Biochemist: The target is YoeB, a putative bacterial mRNA interferase: MNNTIFSLQVIEDLTHWSKSEPRLVKKVFELINDIHKHPFEGLGKPEGLKHQYKGFWSRRITDEHRLIYKPVSEKDILVISVHGHYDQ

The binder is a nanobody, starting from this sequence: EVQLVESGGGVVQPGGSLRLSCAASGFTVSRNEMYWYRQAAGIERELIAAIALRGLIFYVDSVKGRFTISRDNSENTMYLQMNSLRAEDTGLYYCARNENPGRFVLGFDYLKSWGQGTLVTVSS

Computed backbone of the complex, before any changes:
């Protein structure tokens, strides 16, 4: 069983994009599917984060936006951000 | 007491349509993330559709374009409109609500409140 756990802020951002830029929502779920297959490599230039975000990774949604996630078990990922990329 | 009651299942020919209902009590549908799952014989329950608090909707690829999730706040009821039904859609259909505070979860393992299910049979 694959589980994806979203923070509520991520859901608010995706809901906004579903109305204004639905292609970004499609990209986010494409990345999430890829992460479940190989959490540390693949689409979107995966990058491990450091310091206060140790254990988190990023994938590129666009030049402006990153998907920030943490593999919390073999089948579970936690998604904490889709908006912006200044968190590094 | 939280309760979920599914209804609207039945026998239908391939290509047919059904509308499932999930009547809720003990909570407000519009204030909860809600899900539809199905279970074919010998298989674990699988997520087929979900609706988040702010109205973001998810479908698995196998039903996308054929099924539509919705809710009616005045009736405190969630619906699943199923069009272009196929034999592979046969199964027991369940609704569920998200019970994870501060999080939205797509997956089976984090859900506690379930209905009894309504049987959909697609056969000629």
């Amino acid at each position: 069983m694959n589980n994806t756990i979203f923070s509520l802020q991520v859901i608010e951002d995706l809901t906004h994009w579903s109305k204004s830029e639905p292609r970004l929502v499609k990209k986010v779920f494409e990345l999430i599917n890829d992460i479940h297959k190989h959490p540390f490599e693949g689409l979107g230039k995966p990058e491990g984060l450091k310091h206060q975000y140790k254990g988190f990774w990023s994938r590129r949604i666009t030049d402006e936006h990153r998907l920030i996630y943490k593999p919390v078990s073999e089948k579970d990922i936690l998604v904490i951000s889709v908006h912006g990329h200044y968190d590094q | 007491e939280v309760q979920l009651v599914e209804s609207g299942g039945g026998v239908v020919q391939p290509g047919g349509s059904l509308r499932l209902s999930c009547a809720a009590s003990g909570f407000t549908v519009s204030r909860n993330e809600m899900y539809w799952y199905r279970q074919a014989a010998g298989i674990e329950r699988e997520l087929i559709a979900a609706i988040a608090l702010r109205g973001l909707i998810f479908y698995v690829d196998s039903v996308k374009g054929r099924f539509t999730i919705s809710r009616d706040n005045s009736e405190n009821t969630m619906y699943l409109q199923m069009n272009s039904l196929r034999a592979e859609d046969t199964g027991l259909y369940y609704c569920a609500r998200n019970e994870n505070p501060g999080r939205f979860v797509l997956g089976f393992d984090y859900l506690k409140s379930w209905g009894q299910g309504t049987l959909v049979t697609v056969s000629s």

What does the site look like?

Structural biologist: On YoeB, Met1 and Asn2 lead into a strand running from Asn3 to Phe6. Helices contribute Leu8, Ile11, Glu12, Leu14, Thr15, Ser18 and Phe29, and another strand supplies Asp76. Numbering is sequential along each chain, not an antibody scheme. All structures and binding effects here are computed predictions, not experimental findings.

Biochemist: What does p.Arg54Thr do in CDR2?

Structural biologist: It scores above the start and becomes the working design. The starting nanobody cannot be placed reliably on YoeB, whereas Thr54 rests against target Ile11 and Thr15 and hydrogen-bonds to the latter. A short side chain with a methyl and a hydroxyl plausibly suits this partly polar helix better than a long, charged one.

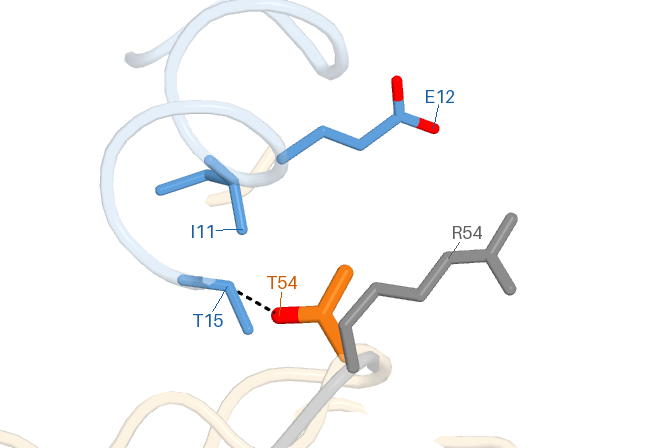
Close-up of p.Arg54Thr, with the old side chain gray, the new one orange, and target Ile11, Glu12 and Thr15 blue. Only one of the repeated predictions is pictured each time, with dashes for its possible hydrogen bonds; the text follows the consensus of the predictions, so the two can differ.

Biochemist: And p.Arg103Tyr, in CDR3?

Structural biologist: The predicted effect is positive, so the mutation is kept. Arginine contacts target Ile5, while tyrosine also reaches Ser7 and Leu78. Its ring may cover this largely nonpolar patch better.

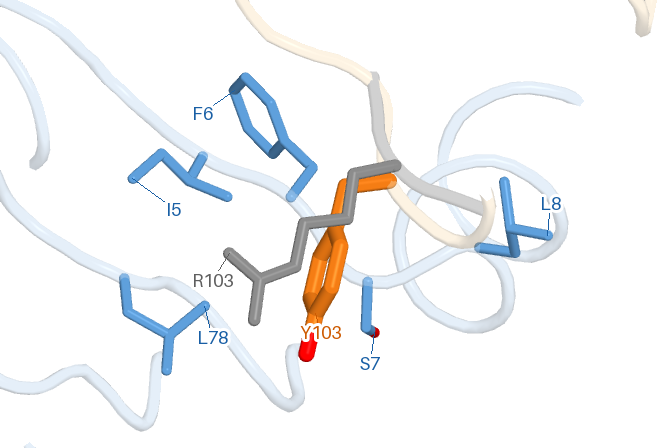
p.Arg103Tyr beside target Ile5, Ser7 and Leu78.

Biochemist: What about p.Glu33His in CDR1?

Structural biologist: Predicted binding is much stronger, and His33 joins the working design. Both residues only graze target Leu8, and binder Tyr103 loses its contact with target Leu78, so the contacts don't explain the gain. Removing a negative charge near a hydrophobic surface is one possible reason.

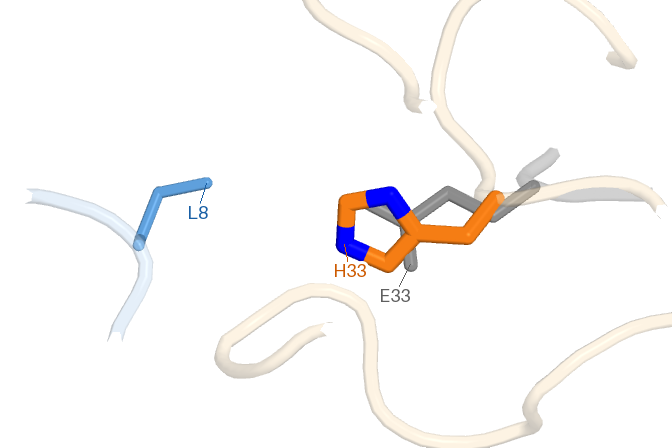
p.Glu33His beside target Leu8.

Biochemist: How does p.Leu56His fare in CDR2?

Structural biologist: It scores far below the working design, so leucine stays. Leu56 nestles against target Ile11, Leu14 and Thr15. Histidine keeps only Thr15 of these and adds a hydrogen bond to target Ser18. Elsewhere, binder Gly102 gains a backbone hydrogen bond with target Leu8, and binder Asp109 a salt bridge with target Lys75. These polar gains apparently cannot replace the hydrophobic packing.

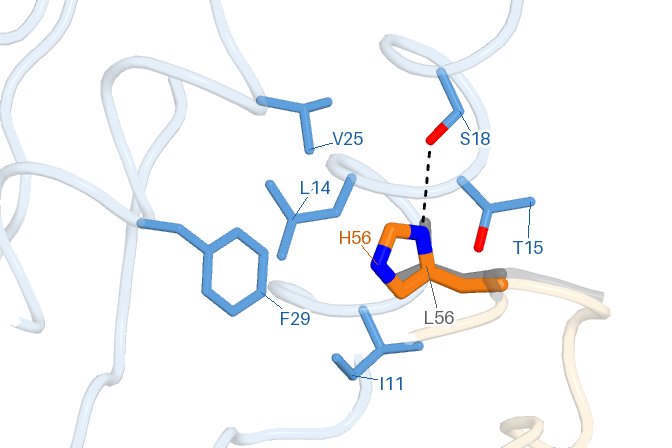
p.Leu56His with target Ile11, Leu14, Thr15 and Ser18.

Biochemist: What happens with p.Leu106Trp in CDR3?

Structural biologist: The predicted effect is about neutral, and Leu106 remains. The backbone hydrogen bond with target Thr4 survives, but packing against target Phe6 and Phe29 goes, as does binder Asp109's hydrogen bond to target Asn3. Gains elsewhere may compensate: binder Gly102 bonds to target Leu8, and binder Tyr103 regains target Leu78.

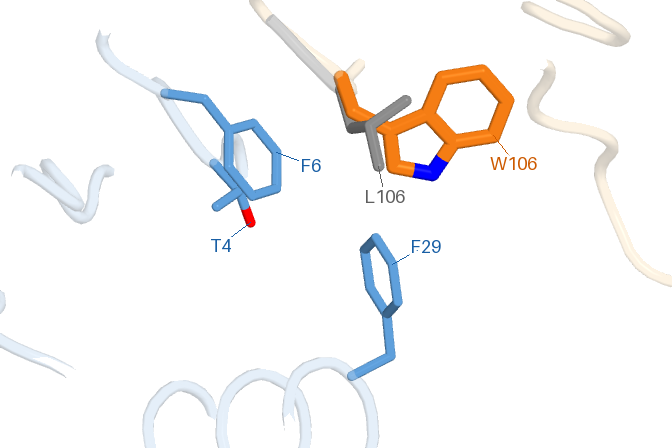
p.Leu106Trp with target Thr4, Phe6 and Phe29.

Biochemist: And p.Gly102Met, in the same loop?

Structural biologist: It scores about level with the working design and isn't kept. Glycine only brushes target Leu8, while Met102 forms a backbone hydrogen bond with it. That bond needs no methionine side chain and brings no evident net benefit.

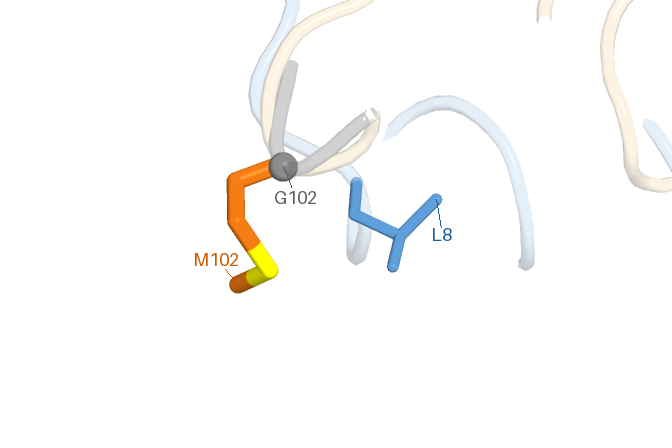
p.Gly102Met beside target Leu8.

Biochemist: What does p.Phe104Val do, also in CDR3?

Structural biologist: Predicted binding is much weaker, so Phe104 stays. Both residues hydrogen-bond to the backbone of target Phe6 and lie against Phe6 and Ile11, but valine probably fills less of the space. Binder Asp109 also ends up near target Asp76, which may add repulsion.

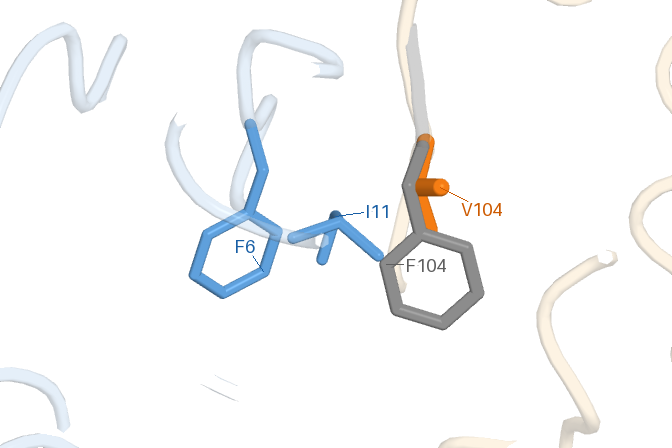
p.Phe104Val with target Phe6 and Ile11.

Biochemist: And p.Phe104Tyr?

Structural biologist: The predicted effect is strongly negative, and the variant is set aside. The contacts are unchanged and offer no explanation. Perhaps the added hydroxyl is crowded, or buried without a partner.

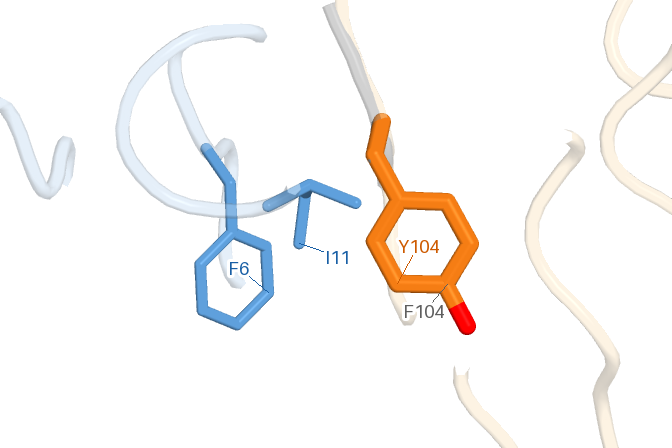
p.Phe104Tyr with target Phe6 and Ile11.

Biochemist: How about p.Phe58Ile in CDR2?

Structural biologist: This variant scores above the working design and replaces it. Either side chain leans on target Phe29, and binder Asp109 loses its packing against target Asn3, so no new contact accounts for the gain. The smaller, branched isoleucine may simply fit more comfortably.

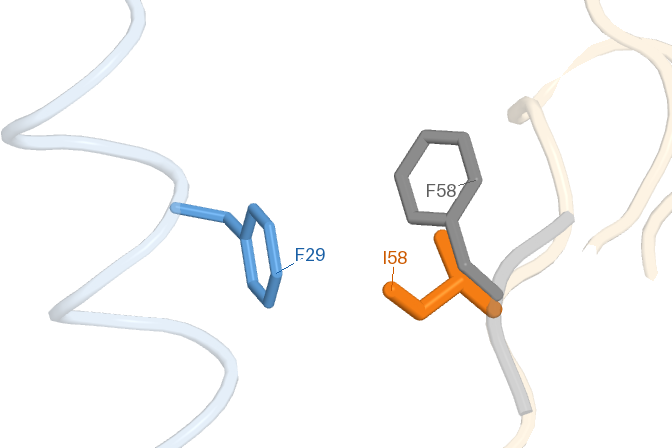
p.Phe58Ile beside target Phe29.

Biochemist: What comes of p.Asp109Ser in CDR3?

Structural biologist: Predicted binding is essentially unchanged, and Asp109 is retained. Serine preserves the hydrogen bond to target Asn3 but gives up packing against target Met1, while binder Leu106 loses target Phe29. The negative charge seems dispensable.

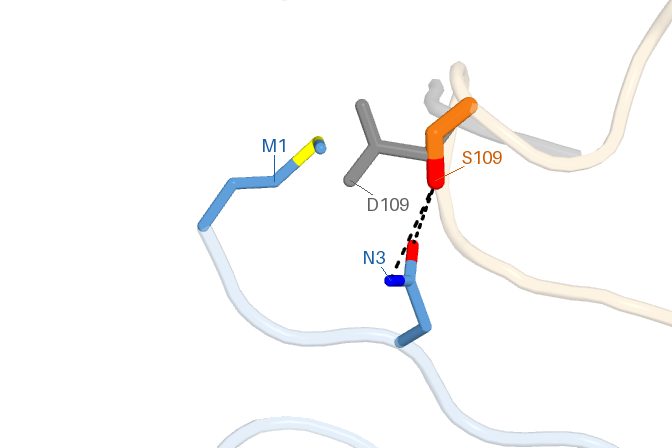
p.Asp109Ser with target Met1 and Asn3.

Biochemist: And p.Asp109Phe?

Structural biologist: That scores far below the working design and is dropped. Phenylalanine loses target Met1 and merely skims target Asn3, without the hydrogen bond. Since serine also loses Met1 at no clear cost, the missing bond or the added bulk is the likelier cause.

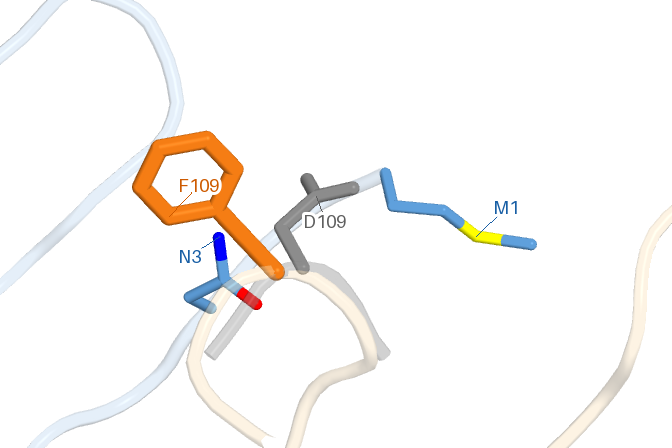
p.Asp109Phe with target Met1 and Asn3.

Biochemist: What about p.Ala52Tyr in CDR2?

Structural biologist: It has a large negative predicted effect, so alanine stays. Tyrosine presses against target Ile11, which alanine scarcely reaches. However, binder Thr54 loses contact with target Glu12, and binder Val105 with target Ile5. The ring may displace its neighbours.

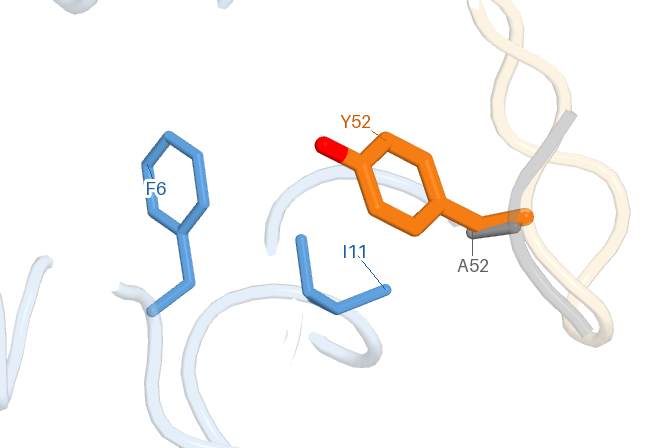
p.Ala52Tyr with target Phe6 and Ile11.

Biochemist: How does p.Gly107Arg do in CDR3?

Structural biologist: Predicted binding is far weaker, and glycine is kept. Gly107 hardly meets target Asn2 and Asn3, whereas arginine gains packing and a backbone hydrogen bond with Asn3, plus a salt bridge with target Asp76. But binder Leu106 loses its backbone bond with target Thr4 and its packing against Phe6 and Phe29. Glycine probably permits the loop shape that seats Leu106.

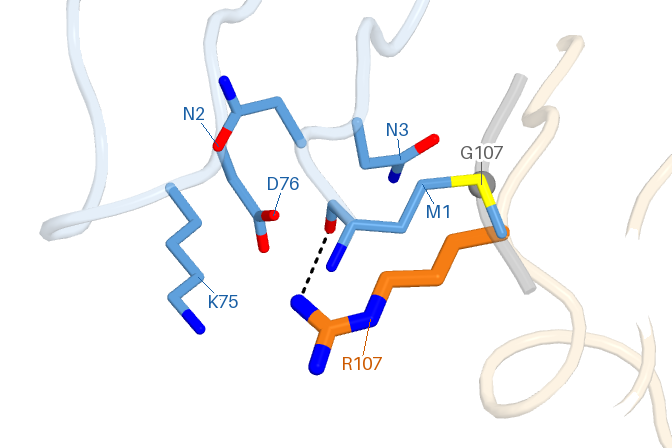
p.Gly107Arg with target Asn2, Asn3 and Asp76.

Biochemist: And p.His33Tyr in CDR1?

Structural biologist: It scores far below the working design, which keeps histidine. Both rings make only glancing contact with target Leu8, but binder Thr54 loses its packing against target Glu12. The larger ring might disturb CDR2, though the contacts say little.

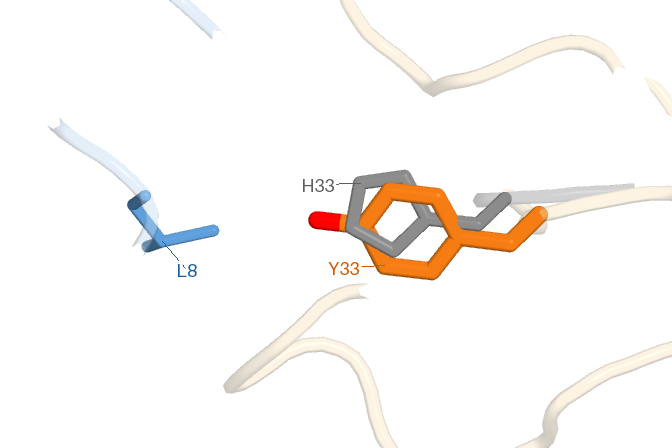
p.His33Tyr beside target Leu8.

Biochemist: What does p.Phe104Ile do in CDR3?

Structural biologist: The predicted effect is strongly negative, so Phe104 remains. Isoleucine keeps the backbone bond and the contacts with target Phe6 and Ile11, although binder Thr54 loses target Glu12. Taken with valine and tyrosine, this suggests a need for a flat, wholly nonpolar ring.

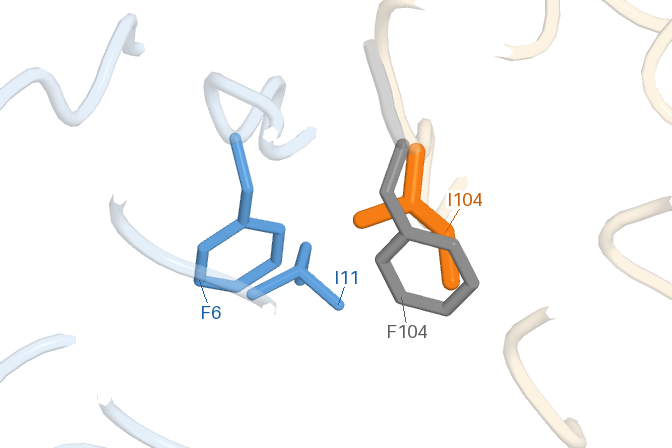
p.Phe104Ile with target Phe6 and Ile11.

Biochemist: How about p.Leu56Asn in CDR2?

Structural biologist: Predicted binding is much weaker, and leucine stays. The variant has no dependable placement, so its contacts can't be read. As with histidine, a polar side chain probably substitutes poorly for leucine against target Ile11 and Leu14.

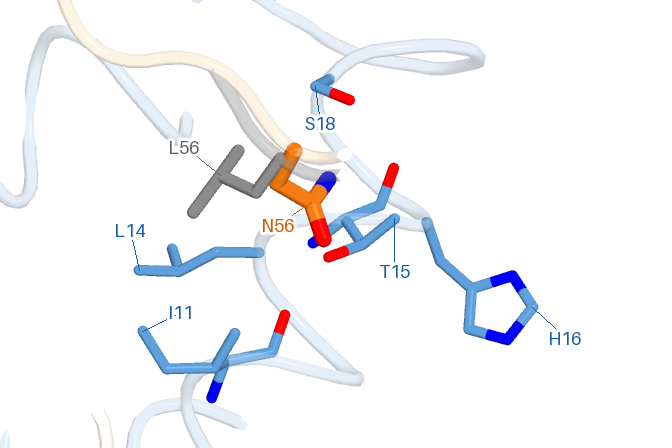
p.Leu56Asn laid onto the working design's pose, with target Ile11, Leu14 and Thr15.

Biochemist: And p.Leu106Phe in CDR3?

Structural biologist: It scores far below the working design and isn't adopted. Like tryptophan, phenylalanine keeps the backbone bond with target Thr4 and loses Phe6 and Phe29, so that loss alone can't explain the drop. Here, binder Tyr110 also loses its packing against target Ile5 and its hydrogen bond to target Asp76, which may make the difference.

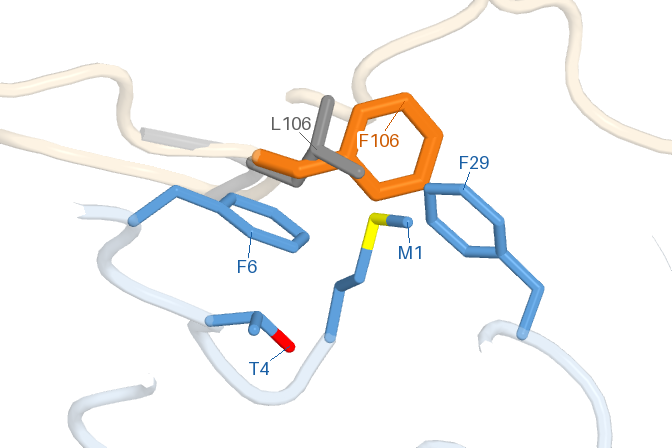
p.Leu106Phe with target Thr4, Phe6 and Phe29.

Biochemist: Which design is best overall?

Structural biologist: The one carrying p.Glu33His/p.Arg54Thr/p.Phe58Ile/p.Arg103Tyr, which scores far above the start and has a confidently predicted interface: EVQLVESGGGVVQPGGSLRLSCAASGFTVSRNHMYWYRQAAGIERELIAAIALTGLIIYVDSVKGRFTISRDNSENTMYLQMNSLRAEDTGLYYCARNENPGYFVLGFDYLKSWGQGTLVTVSS

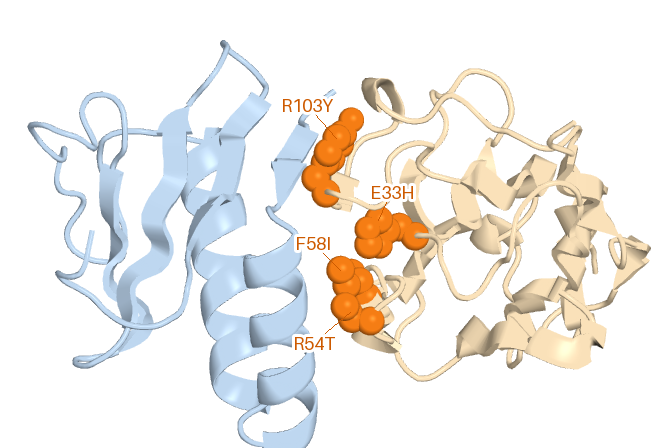
The whole complex, with YoeB pale blue, the nanobody pale orange, and side chains that differ from the start as orange spheres.

Biochemist: So what does this target want from a binder?

Structural biologist: The predictions favor a CDR3 that pairs with YoeB's first strand, through backbone bonds from binder Phe104 and Leu106 to target Phe6 and Thr4. Binder Tyr103, Val105 and Tyr110 cover target Ile5, while binder Phe108, Asp109 and framework Glu44 meet target Met1. In this loop, the preference is for phenylalanine at 104, glycine at 107, a small hydrogen-bonding residue at 109, and leucine at 106, where tryptophan is tolerated but phenylalanine is not.

Facing the helices, the predictions favor a compact threonine at binder position 54, aliphatic leucine and isoleucine at 56 and 58, and histidine at 33. They disfavor polar residues at 56, tyrosine at 33 or 52, and phenylalanine at 109. An added salt bridge or hydrogen bond appears to be a poor trade when it costs the strand pairing or the hydrophobic packing.